Changes to a minibinder against a sigma-70 factor

The target was the RNA polymerase sigma-70 factor from Saprospirales.

Target sequence: MSPTDPIHWGNQQTFNEWYDAYHRRIYFFSLKSTGDVTEAEDLTQTIFLKIWENRNLLSHDIPLESQLFKIARGVVIDHYRSKTAQQRFLFTFNQNQSTATEENTDPDISVNKIESIKKAIEELPSKRREVFKLSRYHGLSYEEIADELSISKNTVHVHISKALSALRKKLANWLFF

Starting minibinder sequence: MKKFKEILSKMSEEDKQELMKIFFQWFFGEDFSPPTDDDLYEVYKIIKKAEGSLNKEDFLENFLELFAEFLKLLQ

A model of the two together, with the target as the first chain:
Amino acid sequence: MSPTDPIHWGNQQTFNEWYDAYHRRIYFFSLKSTGDVTEAEDLTQTIFLKIWENRNLLSHDIPLESQLFKIARGVVIDHYRSKTAQQRFLFTFNQNQSTATEENTDPDISVNKIESIKKAIEELPSKRREVFKLSRYHGLSYEEIADELSISKNTVHVHISKALSALRKKLANWLFF
Amino acid sequence: MKKFKEILSKMSEEDKQELMKIFFQWFFGEDFSPPTDDDLYEVYKIIKKAEGSLNKEDFLENFLELFAEFLKLLQ
Repeated sequence: MSPTDPIHWGNQQTFNEWYDAYHRRIYFFSLKSTGDVTEAEDLTQTIFLKIWENRNLLSHDIPLESQLFKIARGVVIDHYRSKTAQQRFLFTFNQNQSTATEENTDPDISVNKIESIKKAIEELPSKRREVFKLSRYHGLSYEEIADELSISKNTVHVHISKALSALRKKLANWLFF
Repeated sequence: MKKFKEILSKMSEEDKQELMKIFFQWFFGEDFSPPTDDDLYEVYKIIKKAEGSLNKEDFLENFLELFAEFLKLLQ
């Protein structure tokens, strides 16, 4: 692959090479950010459309990967903001939100571990939980979170560091990070 | 959610633990760091034992839906 050959960045063959090289990474980012296969597919298509539209605006002085992932994050944050606006509208319009989750399920050892980490996340202090969810569920960078919540990047970093520390303590030696 | 629990119920405890370790590793991992081929192969073996005969397209669909349901349980 020749992703660093600038003269080729505007043509379809080079775009196809970028698609093959980055599709899996972008798709799993989208899936982790949405938790929904169909939504992840739609976001991935939107991301690559934006990559194509902006292909001639990419800087040759910045690694290609960093620029493509910035586009991907931008699409994901726009999606998050759109969903949040819809949720605020629906909440205002109808206060009976569906909070009936399928949380009462048959006990299973693996399901118990999932419930343990979910409980540990919900036990985080409110602001720290919000920052953690924006990072891990919605894929926002620390800078994007800082902008979204009107706090400093250092404050975001501290919240994430403390969240991870707390989760490690709750999960004992089930640390995967 | 129903499919996630159904497939888990067919797995040994050892296989369940291995699958969950792989899923949490991806969840807490860096952005744009997808499962490795080695991780996918381990997941393939686990799902194949639980589901019996499994072709590559059925595996990918099962894996993606399982991971998506795992993510939903965390949300």

All structures and shifts in binding described here were predicted by computation, and none was measured.

The first design made the change Phe70Arg in the binder's fourth helix and was a far poorer predicted binder than the start. The phenylalanine had rested against the target's Ile114, whereas with arginine the binder could not be placed with confidence. Putting a charge where a ring had covered a nonpolar side chain was the likely cause. The starting design remained the incumbent, the best so far.

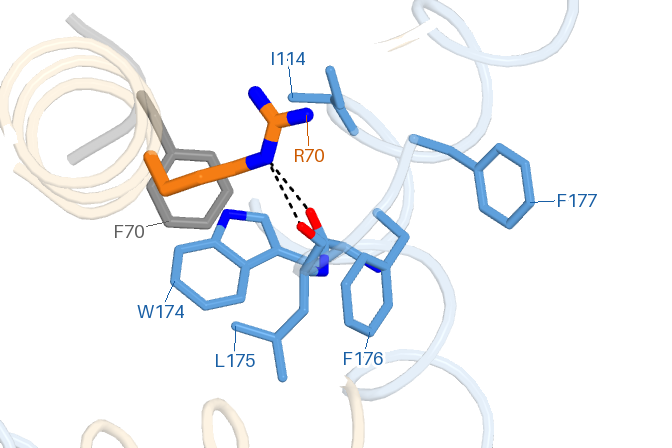
Phe70Arg near target Ile114 and Trp174, with the old side chain in gray, the new one in orange and target residues in blue. Each close-up shows one of several predicted models, with close polar atoms joined by dashes; the description keeps to bonds found in a majority of the models.

Gln17Lys/Phe28Leu, both in the second helix, gave a predicted gain. Gln17 had only grazed the target, while Lys17 lay against its Leu175. Leu28 kept the old ring's contacts with target Phe132 and Leu164, gave up Leu167, and hydrogen-bonded through its backbone to target Arg136. Binder Lys5 also met target Val111. The lysine's longer reach or the leucine's smaller bulk may have helped, but their effects could not be separated. Both were carried forward in the new incumbent.

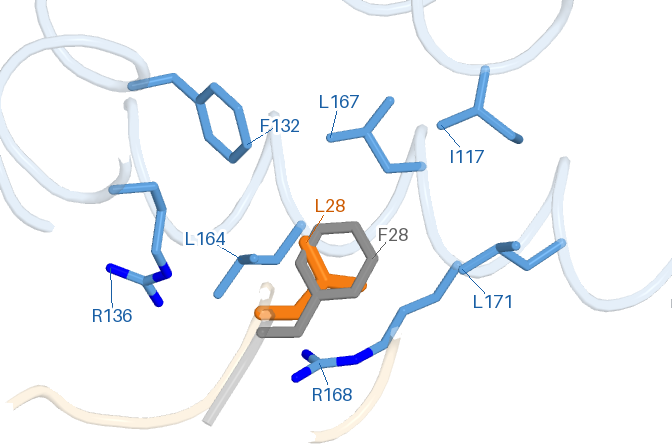
Phe28Leu among target Phe132, Arg136, Leu164 and Leu167.

With Phe32Met, in the loop after the second helix, the modelled interaction got weaker. Phe32 had nestled among target Arg25, Ile26, Phe29, Phe69, Ala72 and Arg73, its backbone hydrogen-bonded to Arg25. Methionine retained only Phe29, and the neighbouring binder Asp31 lost its salt bridge to target Arg73. A slim, flexible chain probably could not fill this pocket or steady the loop as the ring had. Phe32 stayed.

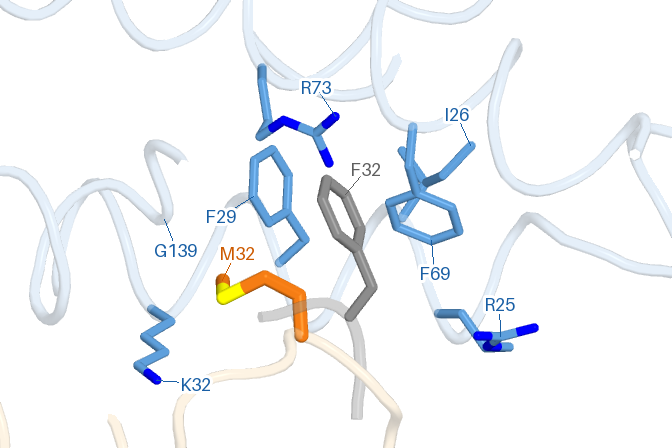
Phe32Met beside target Arg25, Phe29, Phe69 and Arg73.

Phe27Ile, near the end of the second helix, left predicted binding about the same. The ring had spanned target Phe132, Arg136 and Tyr137, and the shorter isoleucine reached only Tyr137. Some loop contacts also went, while binder Leu64 and Ala68 picked up target Leu31. These shifts may have balanced out, and the incumbent stood.

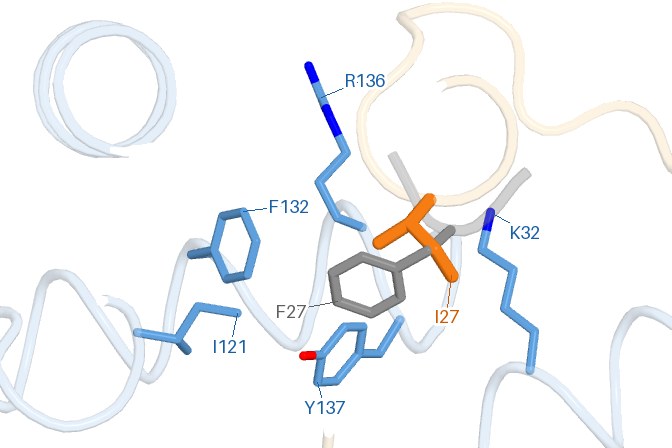
Phe27Ile with target Phe132, Arg136 and Tyr137.

Gln75Arg, at the binder's C-terminus, produced a better predicted binder. Glutamine had made only glancing contact. Arginine hydrogen-bonded to the backbone of target Lys32, Ser33 and Tyr137 and lay along Thr34 and Tyr137, although binder Lys5 slipped off target Val111. A long side chain tipped with hydrogen-bond donors suits exposed backbone carbonyls, which plausibly explained the gain. This design became the incumbent.

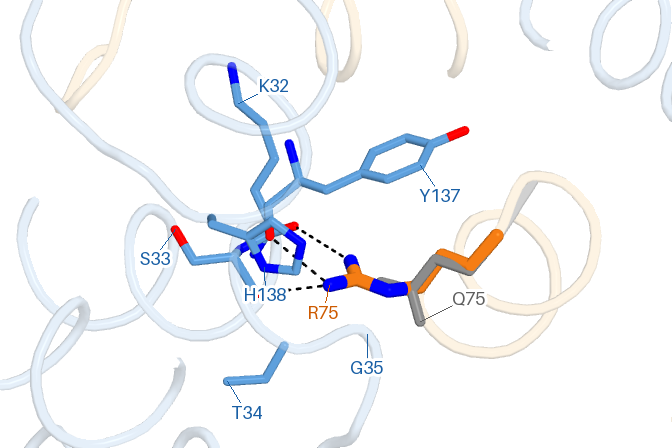
Gln75Arg next to target Lys32, Ser33, Thr34 and Tyr137.

Leu74Met, at the end of the fourth helix, made no clear difference to the modelled interaction. Methionine preserved both the contact with target Ile114 and the backbone hydrogen bond to target Tyr137. It no longer touched target Lys118, which instead bonded to the backbone of binder Leu73. One medium-sized nonpolar residue seemed to serve as well as the other, and Leu74 was retained.

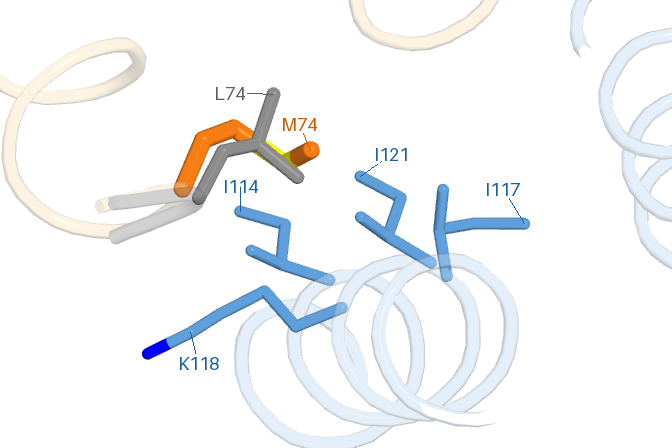
Leu74Met facing target Ile114 and Lys118.

The same exchange a turn earlier, Leu71Met, brought a large predicted loss. Leucine had fitted against target Leu31, Lys32 and Gly35, but methionine touched only Lys32. Binder Arg75 also lost its bond to the backbone of target Tyr137, and binder Phe32 lost target Ile26. Glycine leaves a shallow hollow on a helix, and branched leucine may have seated there in a way that unbranched methionine could not. The change was dropped.

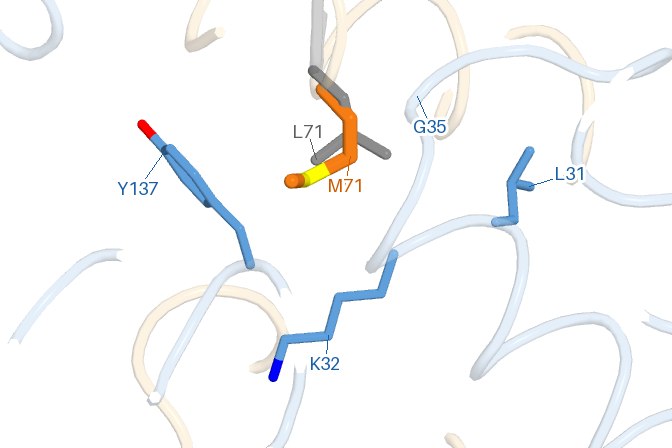
Leu71Met against target Leu31, Lys32 and Gly35.

The design with Lys17Gln/Phe32Glu was a poorer predicted binder than the incumbent. Returning to glutamine removed a hydrogen bond that Lys17 had made, in the incumbent's model, to the backbone of target Phe177. Glu32 formed a salt bridge with target Arg73 and still touched Phe69, but left Arg25, Ile26, Phe29 and Ala72. The charge pair probably did not repay the lost nonpolar burial, though either change could have contributed. Neither was kept.

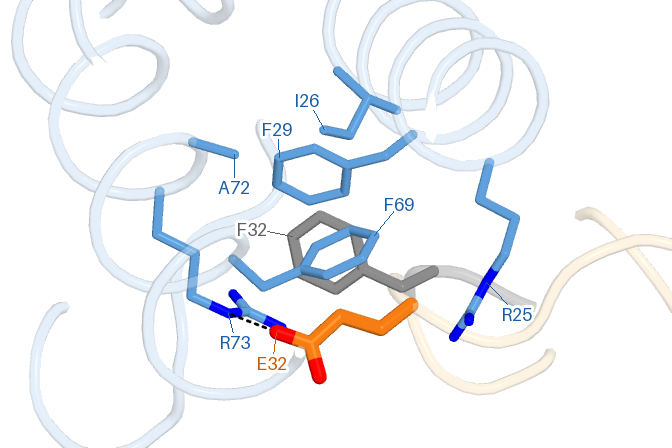
Phe32Glu among target Ile26, Phe29, Phe69 and Arg73.

Lys16Asn/Arg75Ile weakened the modelled interaction. In the second helix, Lys16 had paired with target Asp108 and leaned on Ser110, while the shorter, neutral asparagine offered just a hydrogen bond to Ser110. At the terminus, isoleucine still touched target Tyr137, but its side chain could not replace arginine's bonds to the target backbone. Either set of lost polar contacts might have been responsible, and the incumbent stood.

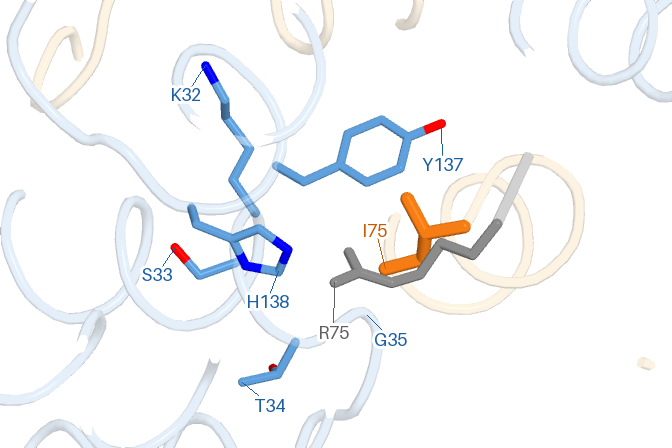
Arg75Ile near target Lys32, Ser33 and Tyr137.

Leu64Pro, in the fourth helix, strengthened the modelled interaction. Leucine had touched target Tyr27 and Phe28, and proline kept only Tyr27. Elsewhere, binder Glu65 reached target Val37 and binder Lys5 regained target Val111, while binder Leu71 lost target Lys32. Proline usually disturbs a helix, and these contacts did not clearly explain the result, although a small repositioning of the helix was one possibility. Pro64 joined the incumbent.

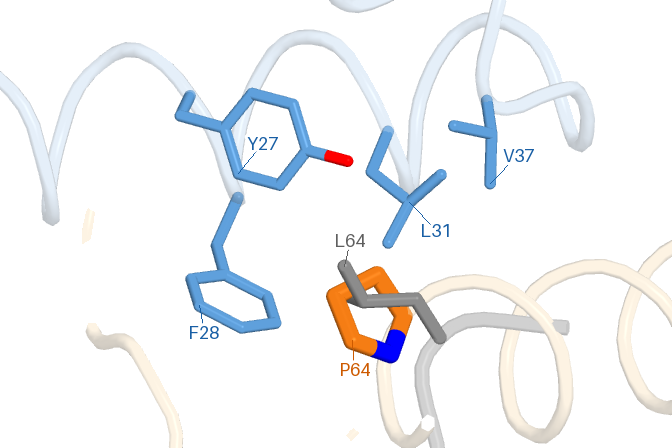
Leu64Pro with target Tyr27, Phe28 and Val37.

Phe32Tyr/Asp37Lys resulted in a predicted loss. Tyrosine held on to only Phe29 and Phe69 in the target pocket, and binder Asp31 lost its salt bridge to target Arg73. In the third helix, Asp37 had paired with target Arg24, whereas lysine found no lasting partner. The pocket may have had no good place for a hydroxyl, or the reversed charge may have been unwelcome beside arginine. Both changes were discarded without either being tested alone.

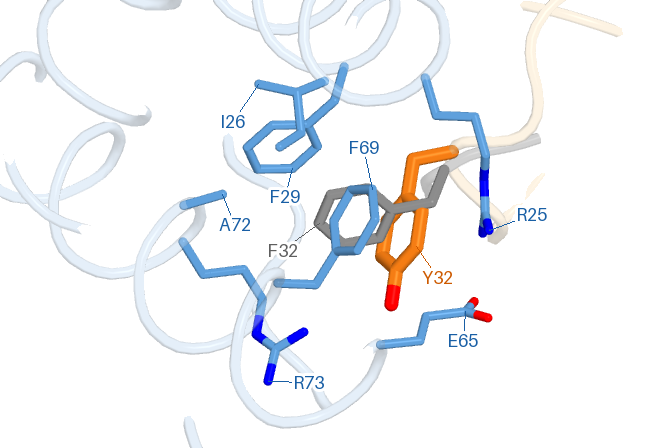
Phe32Tyr beside target Phe29, Phe69 and Arg73.

Leu71Gln, in the fourth helix, made a far poorer predicted binder. Glutamine touched target Gly35, as leucine had, and added a hydrogen bond to the backbone of target Leu31. Contacts shifted farther away, with binder Phe27 leaving target Phe132 and binder Asp31 no longer resting on target Phe29 and Arg73. Since nonpolar methionine had also fared badly, this position probably depended on leucine's shape as well as its hydrophobicity. Leu71 stayed.

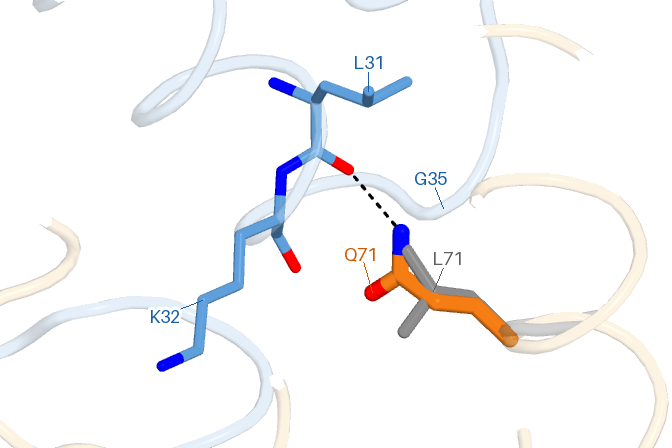
Leu71Gln against target Leu31, Lys32 and Gly35.

Glu30Asp, in the loop after the second helix, was neutral for predicted binding. Glutamate had scarcely reached target Lys32. Aspartate bonded to that lysine through its backbone, while binder Phe27 lost a similar bond to it. With the charge preserved and one bond apparently traded for another, little had altered, and the incumbent remained.

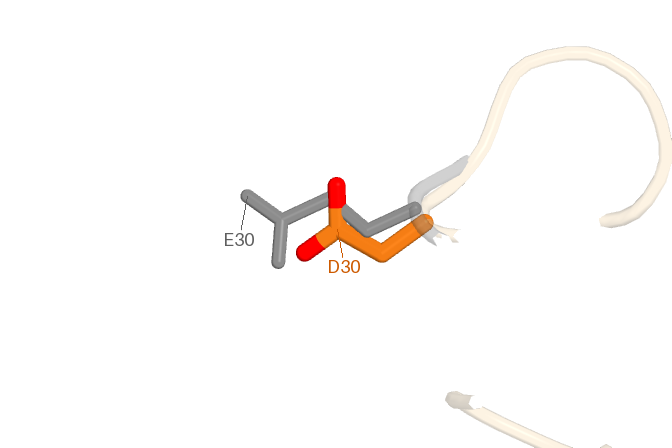
Glu30Asp in the binder's loop, with no target residue near enough to be drawn.

With Arg75Ser, the modelled interaction was about as strong as before. The small serine gave up arginine's hydrogen bonds to the target backbone and only brushed target Lys118 and Tyr137. Among other shifts, binder Phe67 gained contact with target Phe28 and Lys32, which may have compensated. Arginine's bonds therefore seemed dispensable in this incumbent, despite its earlier advantage over glutamine. Arg75 was nonetheless kept.

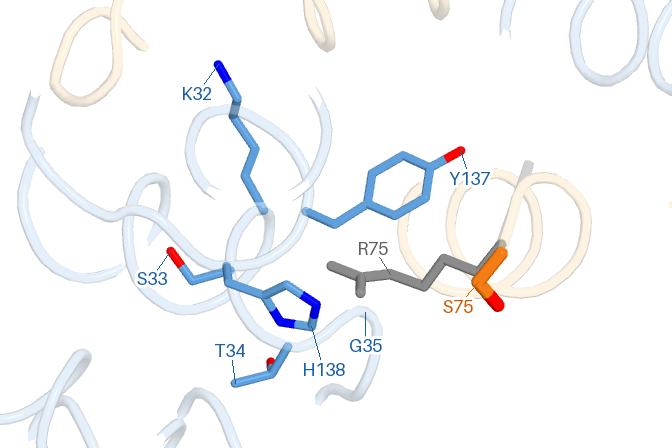
Arg75Ser near target Lys32, Ser33 and Tyr137.

Met20Leu, in the second helix, gave neither a predicted gain nor a loss. Leucine covered target Ile114 as methionine had and also reached Trp174, while binder Leu71 recovered target Lys32. This nonpolar patch appeared to accept either shape, and the added contacts did not displace the incumbent.

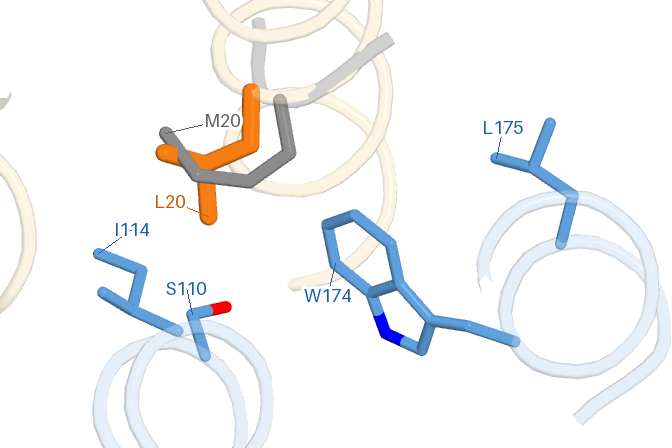
Met20Leu facing target Ile114 and Trp174.

Lys17Gln/Phe67Tyr yielded a poorer predicted binder. Gln17 lay against target Leu175 just as lysine had, and Tyr67, in the fourth helix, kept phenylalanine's contact with target Leu31. The contacts thus offered no explanation. Removing a positive charge or bringing a hydroxyl to a nonpolar surface could each have carried a cost, and neither change was adopted.

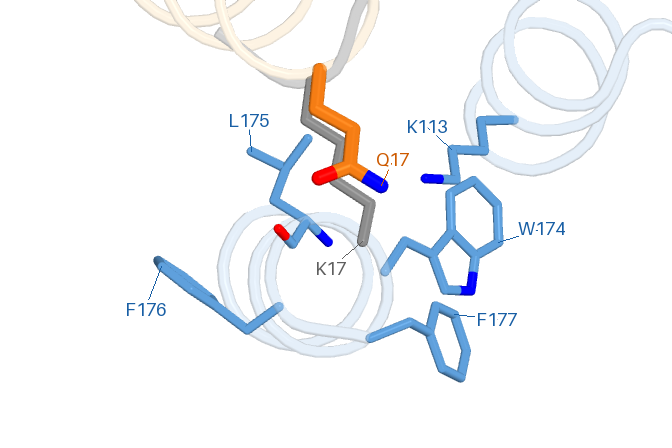
Lys17Gln near target Trp174, Leu175 and Phe177.

The loop change Asp31Pro left the design a comparable predicted binder. Aspartate had formed salt bridges with target Arg73 and Arg136. Proline lost these, kept target Phe29 and added Gly139, while binder Glu30 took over the pairing with Arg136. The neighbouring acid may have covered for the missing charge. The incumbent kept Asp31.

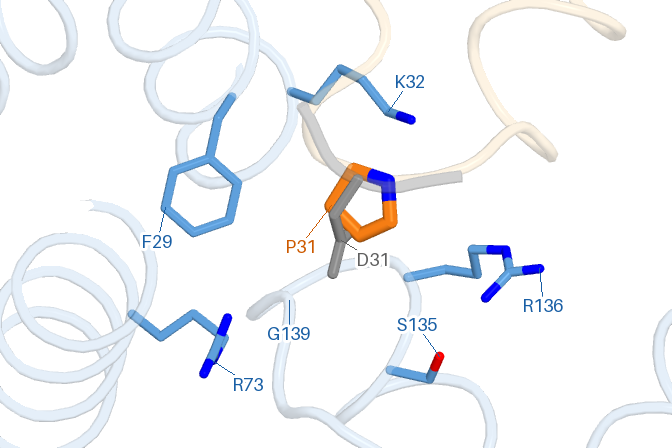
Asp31Pro among target Phe29, Arg73, Arg136 and Gly139.

Ser33Glu, in the same loop, had no clear effect on predicted binding. Serine had lacked a steady partner, and glutamate formed a salt bridge with target Arg25, while binder Phe27 lost its backbone bond to target Lys32. A salt bridge often returns little more than it costs to pull its charges from water, which may have applied here. The change was not carried forward.

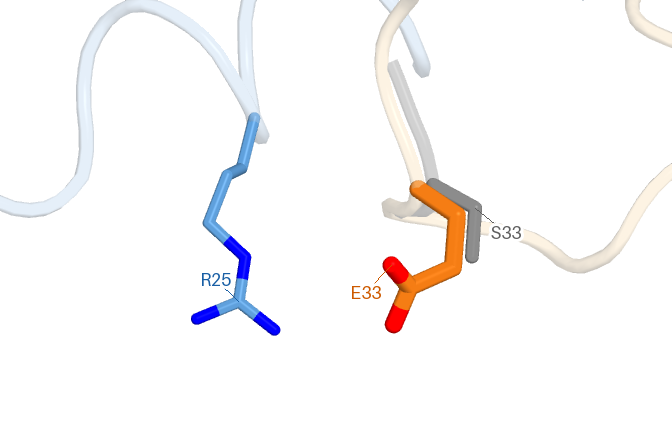
Ser33Glu beside target Arg25.

The best design overall carried Gln17Lys/Phe28Leu/Leu64Pro/Gln75Arg. It was a far better predicted binder than the start, and its interface was modelled with confidence.

Final sequence: MKKFKEILSKMSEEDKKELMKIFFQWFLGEDFSPPTDDDLYEVYKIIKKAEGSLNKEDFLENFPELFAEFLKLLR

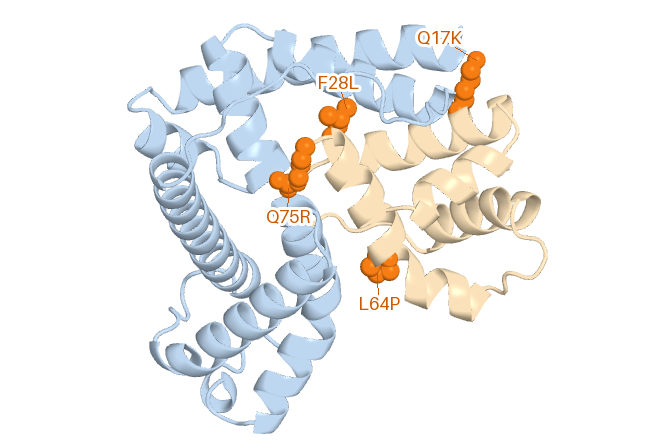
The whole final complex, with the target in pale blue, the binder in pale orange and the side chains of Lys17, Leu28, Pro64 and Arg75 as orange spheres.

Above all, the predictions favored well-fitted nonpolar side chains on the binder: Phe70 against target Ile114, Leu71 over target Gly35, and Phe32 in the pocket around target Phe29 and Phe69. Arginine at position 70 and methionine or glutamine at 71 were the clearest things to avoid, and every design that replaced Phe32 also lost ground. Binder positions 20, 27 and 74 were more forgiving, each accepting the other nonpolar residue tried.

Around those anchors, the predictions favored Lys17 together with Leu28, proline over leucine at 64, and arginine over glutamine at 75, although serine later did about as well there. They also supported keeping binder Lys16 and Asp37 opposite target Asp108 and Arg24, and binder Phe67 on target Leu31, though that evidence came only from paired changes. Adding or rearranging salt bridges in the loop brought no predicted gain, so preserving the fit of the nonpolar anchors appeared to matter more.